The target, a bacterial SMC domain protein: MNDSSKNQLSKVMIKGFKSIEKCELELTSLNVFIGCNGSGKSNFINFFQMVRQILAKNFQSYVSKQGGPDALLYFGRKRTRQLQAEISFINSGYCFALEPTHDNRMMFTNESYCNDSDSHCIAKGHFESKVPTGIKTPIDPLIVSEIKK

The starting design, a 79-residue minibinder: GRMALIAKTKDPKKIKAQYKEWIKQAKIMKKYGMDADVKIYKDGDSVVLEANNLGVALLNAMYADEDMDLDLEPVPEEN

A model of the two together, with the target as the first chain:
């Protein structure tokens, strides 16, 4: 019996997204986002809603609805060439890097998943997530199983 | 710290749907081994999700209807 399999969101790193040049949030419990509709709080909420659209295979529609790559990148694509993100749990992690293309889309230059001892590249050079359809959360262990097939 | 994720709209159909969605997602998070002890309730034009920590609250923001006004606030300690 294994009772030490608890998993929790432990770290979020966001670089080059909207008003965030770089932020690394360690989730040890206390109160980083207190009570204000400010730029930092809204950007974290917006980031996780973007991750939902990524996993729903609706990412390019989301990019267009937001106003294109310049609306998503910190001070636009002339300032920021790459959006990077890492979502870390105790036993796993989901990460990706996105770059604007000439045709005004956002391309995954990396999409990866980790478990305790390994990091697994899901894909590179694609426009919709290669995480298998039906996986709706970055913590889902089936991501790793599908990659190793 | 406990955190409250608050989704607000004047559309009662969206209130009902959001409540059901957060109930469903809390069960899924427990399935994946998270300590996702949440309290979810309707409050007028809002659905409120009280989470034990910021991480659970942020993950549940993924599942809020895009038309909702979202806010995230600390929950005061009880006396």
């Amino acid at each position: 019996m294994n009772d030490s399999s608890k998993n929790q969101l432990s770290k979020v790193m966001i670089k080059g997204f909207k008003s965030i040049e770089k932020c690394e949030l360690e989730l040890t419990s206390l109160n980083v986002f207190i009570g204000c509709n400010g730029s930092g709080k809204s950007n974290f909420i917006n980031f996780f809603q973007m991750v939902r659209q990524i996993l729903a295979k609706n990412f390019q529609s989301y990019v267009s609805k937001q106003g294109g790559p310049d609306a998503l990148l910190y001070f636009g694509r002339k300032r920021t060439r790459q959006l990077q993100a890492e979502i870390s749990f105790i036993n796993s992690g989901y990460c990706f890097a996105l770059e604007p293309t000439h045709d005004n889309r956002m391309m995954f230059t990396n999409e990866s998943y980790c478990n305790d001892s390994d990091s697994h590249c899901i894909a590179k050079g694609h426009f919709e997530s290669k995480v298998p359809t039906g996986i709706k959360t970055p913590i889902d262990p089936l991501i790793v199983s599908e990659i190793k097939k | 710290g406990r955190m409250a994720l608050i989704a607000k709209t004047k559309d009662p159909k969206k209130i009902k749907a959001q409540y059901k969605e957060w109930i469903k997602q809390a069960k899924i998070m427990k399935k994946y081994g998270m300590d996702a002890d949440v309290k979810i309730y309707k409050d007028g034009d809002s659905v409120v999700l009280e989470a034990n920590n910021l991480g659970v609250a942020l993950l549940n923001a993924m599942y809020a209807d895009e038309d909702m006004d979202l806010d995230l606030e600390p929950v005061p300690e009880e006396n």

The site is largely hydrophobic. Target helices supply F44, I45, F48 and V51, while strands and loops add L9, L27, F89 and I139. Polar residues such as Q8, K41 and R52 lie alongside. The binder's second helix lays L54, L58, L59 and M62 against this surface, and its fourth strand adds L70 and L72.

All structures and binding effects here are computed, so however plausible they seem, none has been measured. Each mutant is made from the current lead and compared with it.

## Mutant 1

What happens when the starting design takes D35→N and N53→D in loops, plus Y63→F in helix 2?

Prediction: Affinity decreases sharply, and no reliable binding pose emerges. Binder Y63 loses the hydroxyl that can hydrogen-bond to the target's K136 backbone, but the three effects cannot be separated. D35 only grazed the target, and N53 had no consistent contact.

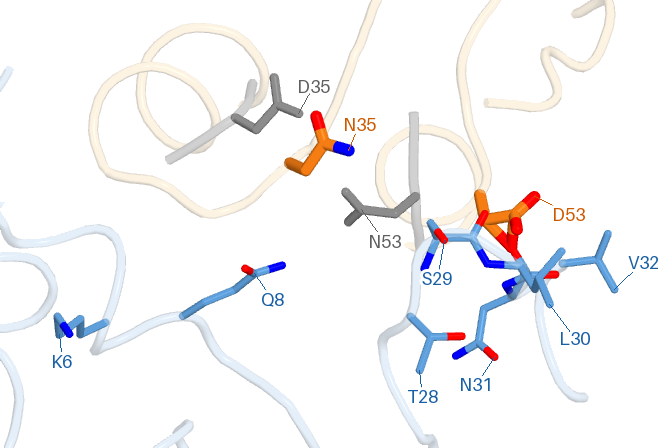
N53→D and D35→N near target K6, Q8 and L30, with old side chains gray, new ones orange and target residues blue. The close-ups each come from a single predicted structure, whose polar contacts are dashed; the text counts only contacts that most of the models share.

## Mutant 2

How does the binder fare with M62→R in helix 2 and the loop mutations M34→F and E66→W?

Prediction: Affinity falls steeply, again without a credible pose. Binder M62 sat against target F48, V51, R52 and P138, where arginine would bring charge among hydrophobic groups and beside another arginine. Replacing M34, which touched target Q8 and I139, or adding bulk at 66 could also contribute.

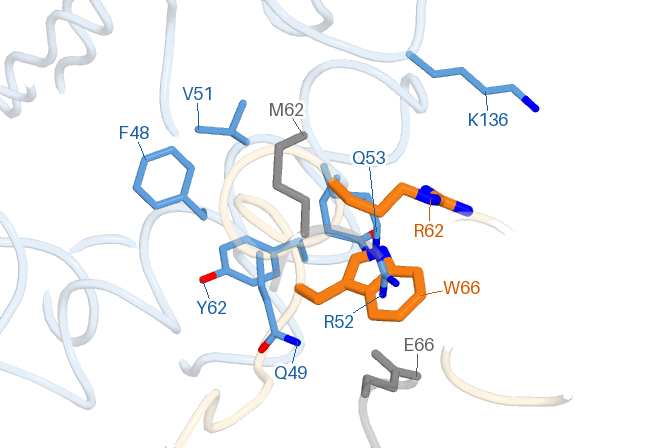
M62→R and E66→W, laid onto the earlier pose, with target F48, V51, R52 and Q53.

## Mutant 3

What comes of D45→N and N52→K in loops, together with A61→V in helix 2?

Prediction: Affinity increases. Binder A61 only brushed target I45 and Q49, whereas the larger valine packs against I45 and F48. Binder L72 also gains contact with I45. Fuller hydrophobic packing is a likely explanation, since the binder's N45 stays off the target and K52 just grazes Q8, though valine is not tested alone. All three mutations carry forward in the new lead.

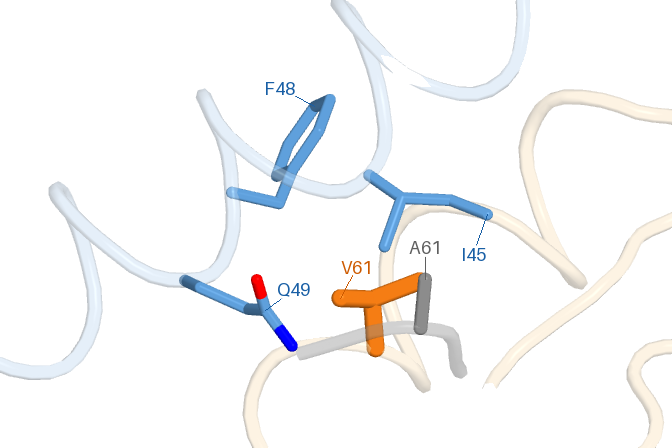
A61→V beside target I45, F48 and Q49.

## Mutant 4

Does L58→V, in helix 2, make a difference?

Prediction: There is a large decrease in affinity. Valine still meets target F44 and F48, as leucine did, but the binder shifts. Being shorter and branched near the backbone, valine probably fills the space less well, and it is less favorable in a helix.

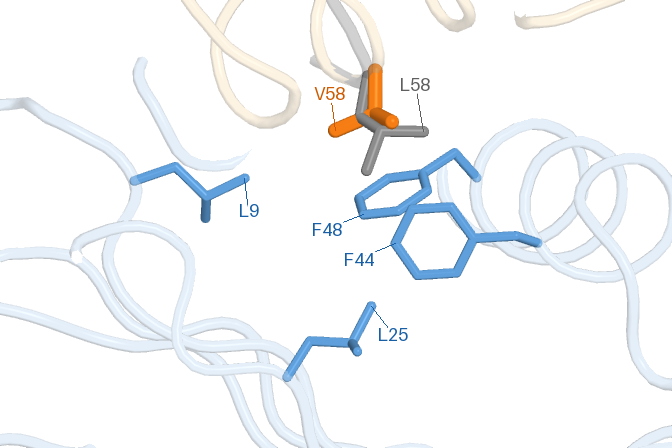
L58→V with target L9, L25, F44 and F48.

## Mutant 5

What about I15→T in helix 1, with K52→D and E66→L in loops?

Prediction: Affinity decreases. Binder L66 packs on target Q49 and Q53, where glutamate only skimmed R52 and Q53, but these polar neighbors may offer leucine little reward. Position 52 loses its light touch on target Q8, and 15 stays out of contact. No single cause stands out.

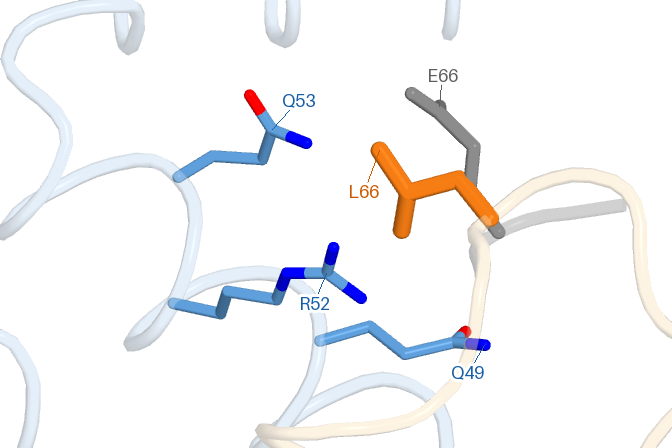
E66→L beside target Q49, R52 and Q53.

## Mutant 6

Where does M62→D, alone in helix 2, take the design?

Prediction: Affinity drops heavily, leaving no dependable pose. Methionine packed against target F48, V51, R52 and I139. Aspartate is short and costly to strip of water, and the nearby arginine apparently cannot compensate. Together with mutant 2, this suggests that the position suits neither charge.

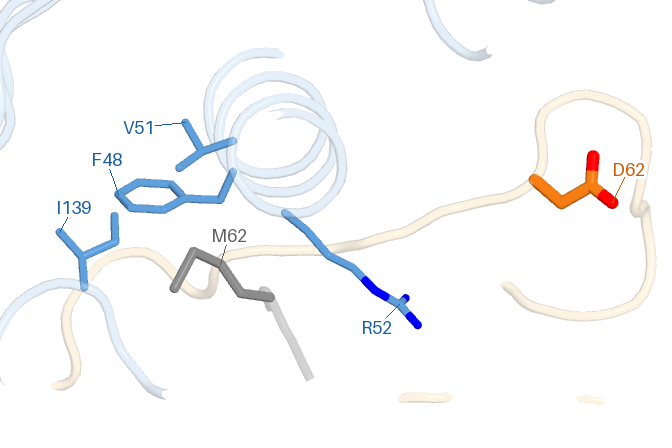
M62→D, laid onto the earlier pose, with target F48, V51, R52 and I139.

## Mutant 7

What does the loop mutation D35→N do by itself?

Prediction: Affinity is essentially unchanged. A backbone hydrogen bond to target N7 gives way to a glancing contact with Q8, so neither that bond nor the charge seems critical. The lead keeps D35.

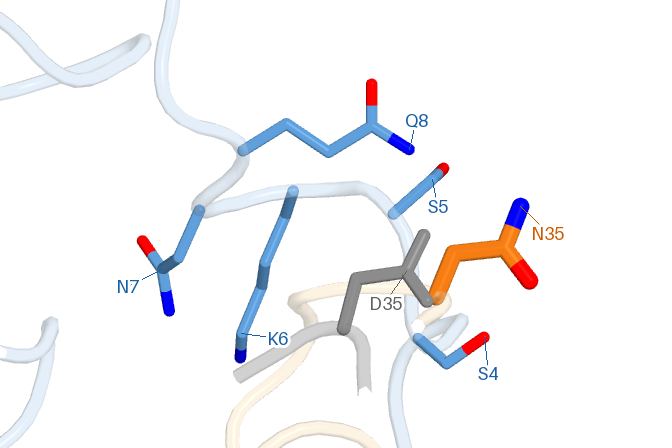
D35→N near target K6, N7 and Q8.

## Mutant 8

How does helix 2 respond to G55→V?

Prediction: Affinity goes down. Glycine lay close to target L9 and L27, hardly touching them. Valine packs on L9, but the binder moves, and despite new contacts elsewhere, its L54 leaves target L27 and its L59 leaves F89. Glycine probably lets the helix sit close.

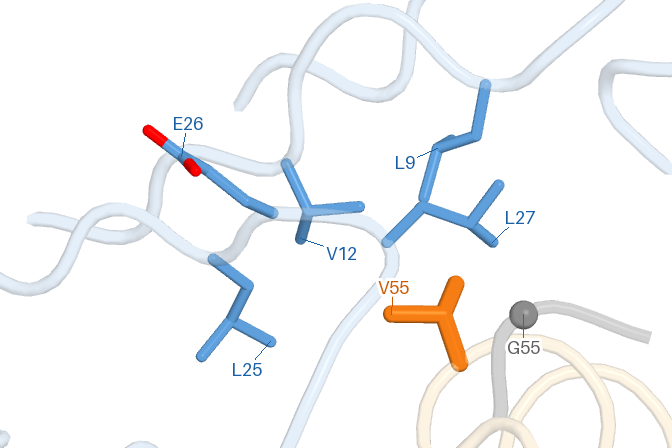
G55→V among target L9, L25 and L27.

## Mutant 9

What follows from L54→Y, also in helix 2?

Prediction: Affinity increases. Leucine rested on target L25 and L27, while tyrosine, in an adjusted pose, reaches L30 and V32. Its broad ring plausibly covers this hydrophobic patch well. The mutant becomes the current lead.

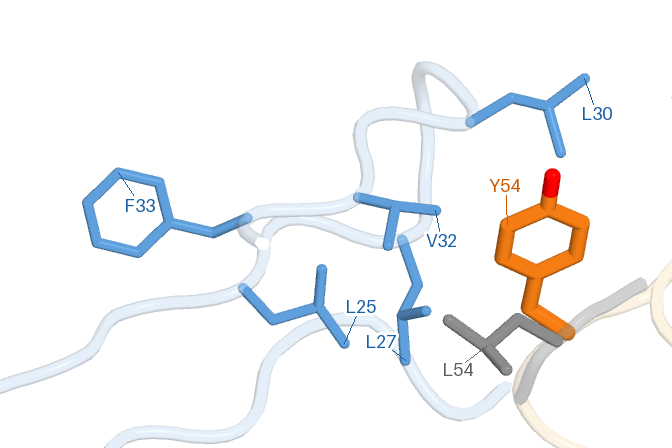
L54→Y with target L25, L27, L30 and V32.

## Mutant 10

What if the lead takes N53→D in a loop, with Y54→L and Y63→F in helix 2?

Prediction: Affinity holds about level, so the lead stays. Binder residue 53 loses its hydrogen bond to target Q8, and L54 moves to L27 and F33. F63 keeps contact with target P138 but loses tyrosine's hydrogen bonds to T137 and the I139 backbone. Gains elsewhere, including a salt bridge from binder E73 to target K41, may compensate. Every mutation of mutant 1 has now been tolerated in another setting, leaving that result unexplained.

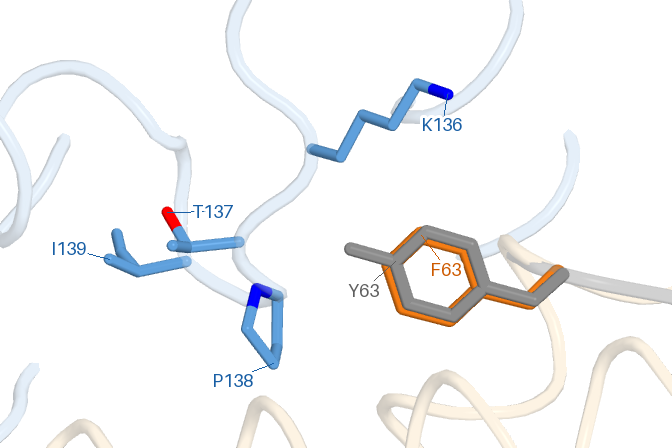
Y63→F beside target K136, T137, P138 and I139.

## Mutant 11

And if Y54→L comes with the loop mutations D35→N and D67→E?

Prediction: No clear change in affinity appears, and the lead is kept. Binder residue 54 trades target L30 and V32 for L27, while 35 still grazes Q8 and 67 makes no lasting contact. Leucine thus remains workable, which tempers the case for tyrosine.

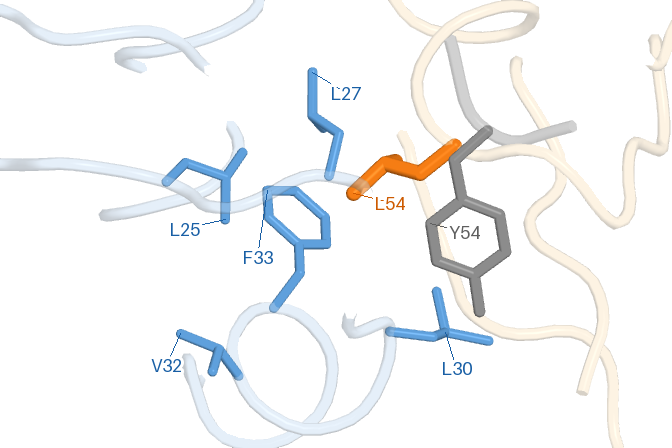
Y54→L with target L27, L30 and V32.

## Mutant 12

What is the effect of W22→F, in helix 1?

Prediction: Affinity decreases greatly. Neither residue makes steady contact with the target, yet the pose changes and binder L59 loses target F89. The effect is probably indirect: tryptophan may support the fold that positions helix 2.

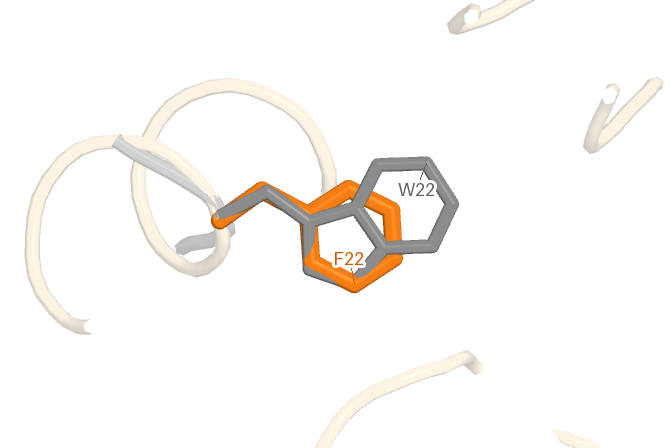
W22→F, with the old binder laid onto the new pose and no target residue near enough to draw.

## Mutant 13

How do L49→A in strand 3, Y54→L in helix 2 and D69→T in strand 4 combine?

Prediction: The decrease in affinity is large, even though binder L72 and E73 gain polar contacts with target K41. Binder L54 scarcely reaches target L27, and positions 49 and 69 have no regular target contact before or after. Since Y54→L is tolerated elsewhere, a cavity left in the binder by L49→A is a plausible but untested cause.

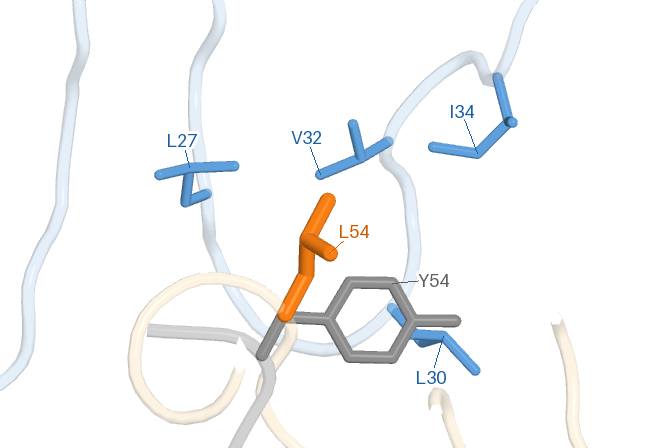
Y54→L near target L27, L30 and V32.

## Mutant 14

What results from Y54→L with the loop mutations D11→N and N53→D?

Prediction: Affinity stays much the same, and the lead stands. Binder D53 preserves the hydrogen bond to target Q8, and L54 covers L27 and F33 instead of L30 and V32. As the pose shifts, binder L72 exchanges target I45 for F33, perhaps an even trade. Position 11 stays off the interface.

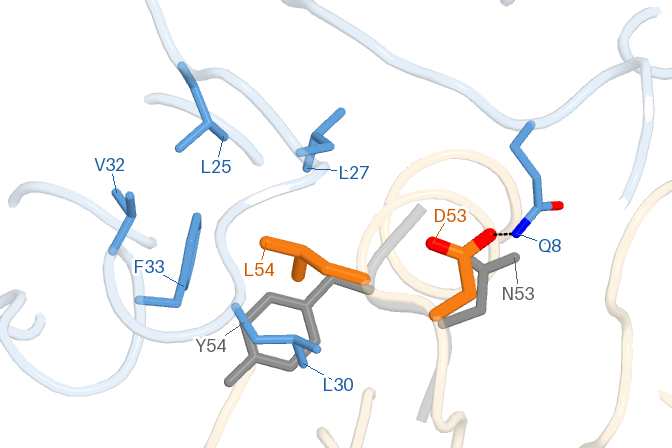
Y54→L and N53→D with target Q8, L27, L30 and F33.

## Mutant 15

What does the loop mutation E66→L do alone?

Prediction: Affinity decreases. In this lead, glutamate hydrogen-bonds to target Q53. Leucine cannot, and instead leans on Q49 and R52 as the binder shifts. In keeping with mutant 5, this polar edge seems to prefer a polar partner.

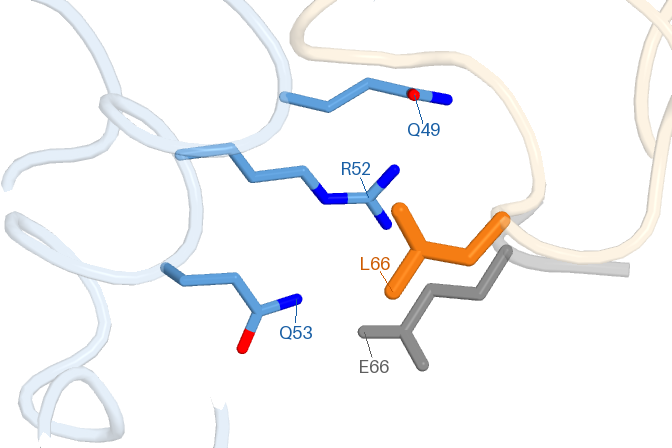
E66→L with target Q49, R52 and Q53.

## Mutant 16

How does the loop mutation M34→R play out?

Prediction: Affinity falls a long way. Methionine packed on target F89 and I143. Arginine keeps F89 and hydrogen-bonds to the N7 backbone, but gives up I143, while the pose moves and binder E66 loses its bond to target Q53. The charge probably fits poorly in this hydrophobic spot.

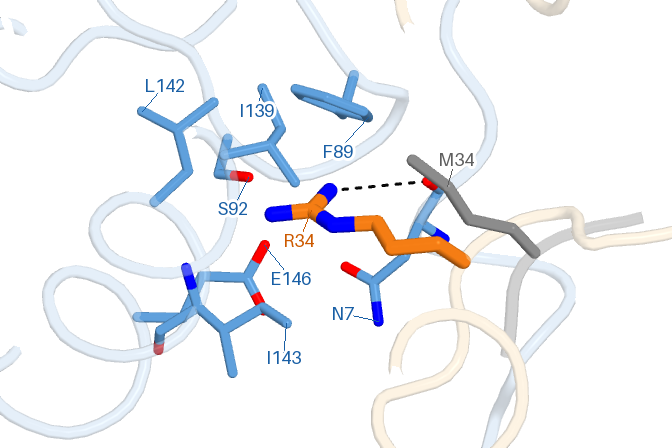
M34→R near target N7, F89, I139 and I143.

## What the target wants

The best design overall is mutant 9, which carries D45→N, N52→K, L54→Y and A61→V. Its predicted affinity exceeds that of the start, and its interface is modelled with confidence.

Final sequence: GRMALIAKTKDPKKIKAQYKEWIKQAKIMKKYGMDADVKIYKDGNSVVLEAKNYGVALLNVMYADEDMDLDLEPVPEEN

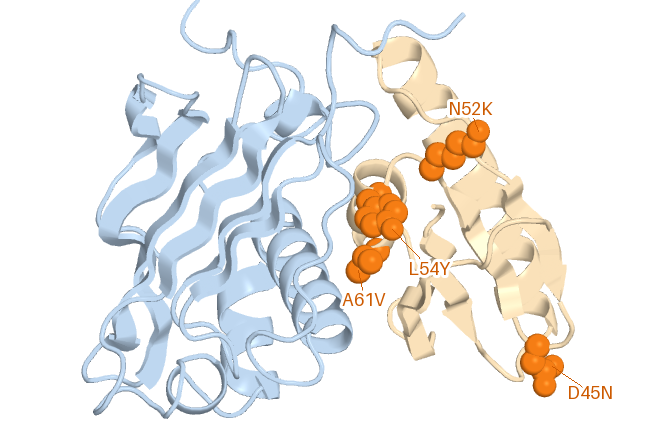
The whole final complex, with the target pale blue, the binder pale orange and side chains that differ from the start as orange spheres.

The predictions favor a closely fitted hydrophobic face on binder helix 2: L58 against target L27 and F48, L59 against L9 and F89, V61 against I45 and F48, and M62 against F48, V51 and R52. They favor glycine at 55 and a sizeable hydrophobic side chain at 54, where tyrosine wins the direct comparison but leucine holds level in several combinations.

Around that face, the favored design keeps M34 on target F89 and I143, L70 and L72 on I45, and a polar E66 toward Q53. Binder Y63 makes hydrogen bonds, though phenylalanine can be tolerated, and positions 35 and 53 can accept aspartate or asparagine.

The predictions discourage charge at 34 or 62, a shorter side chain at 58, bulk at 55 and leucine at 66. They also favor keeping W22, and possibly L49, which may hold the binder in shape from outside the interface.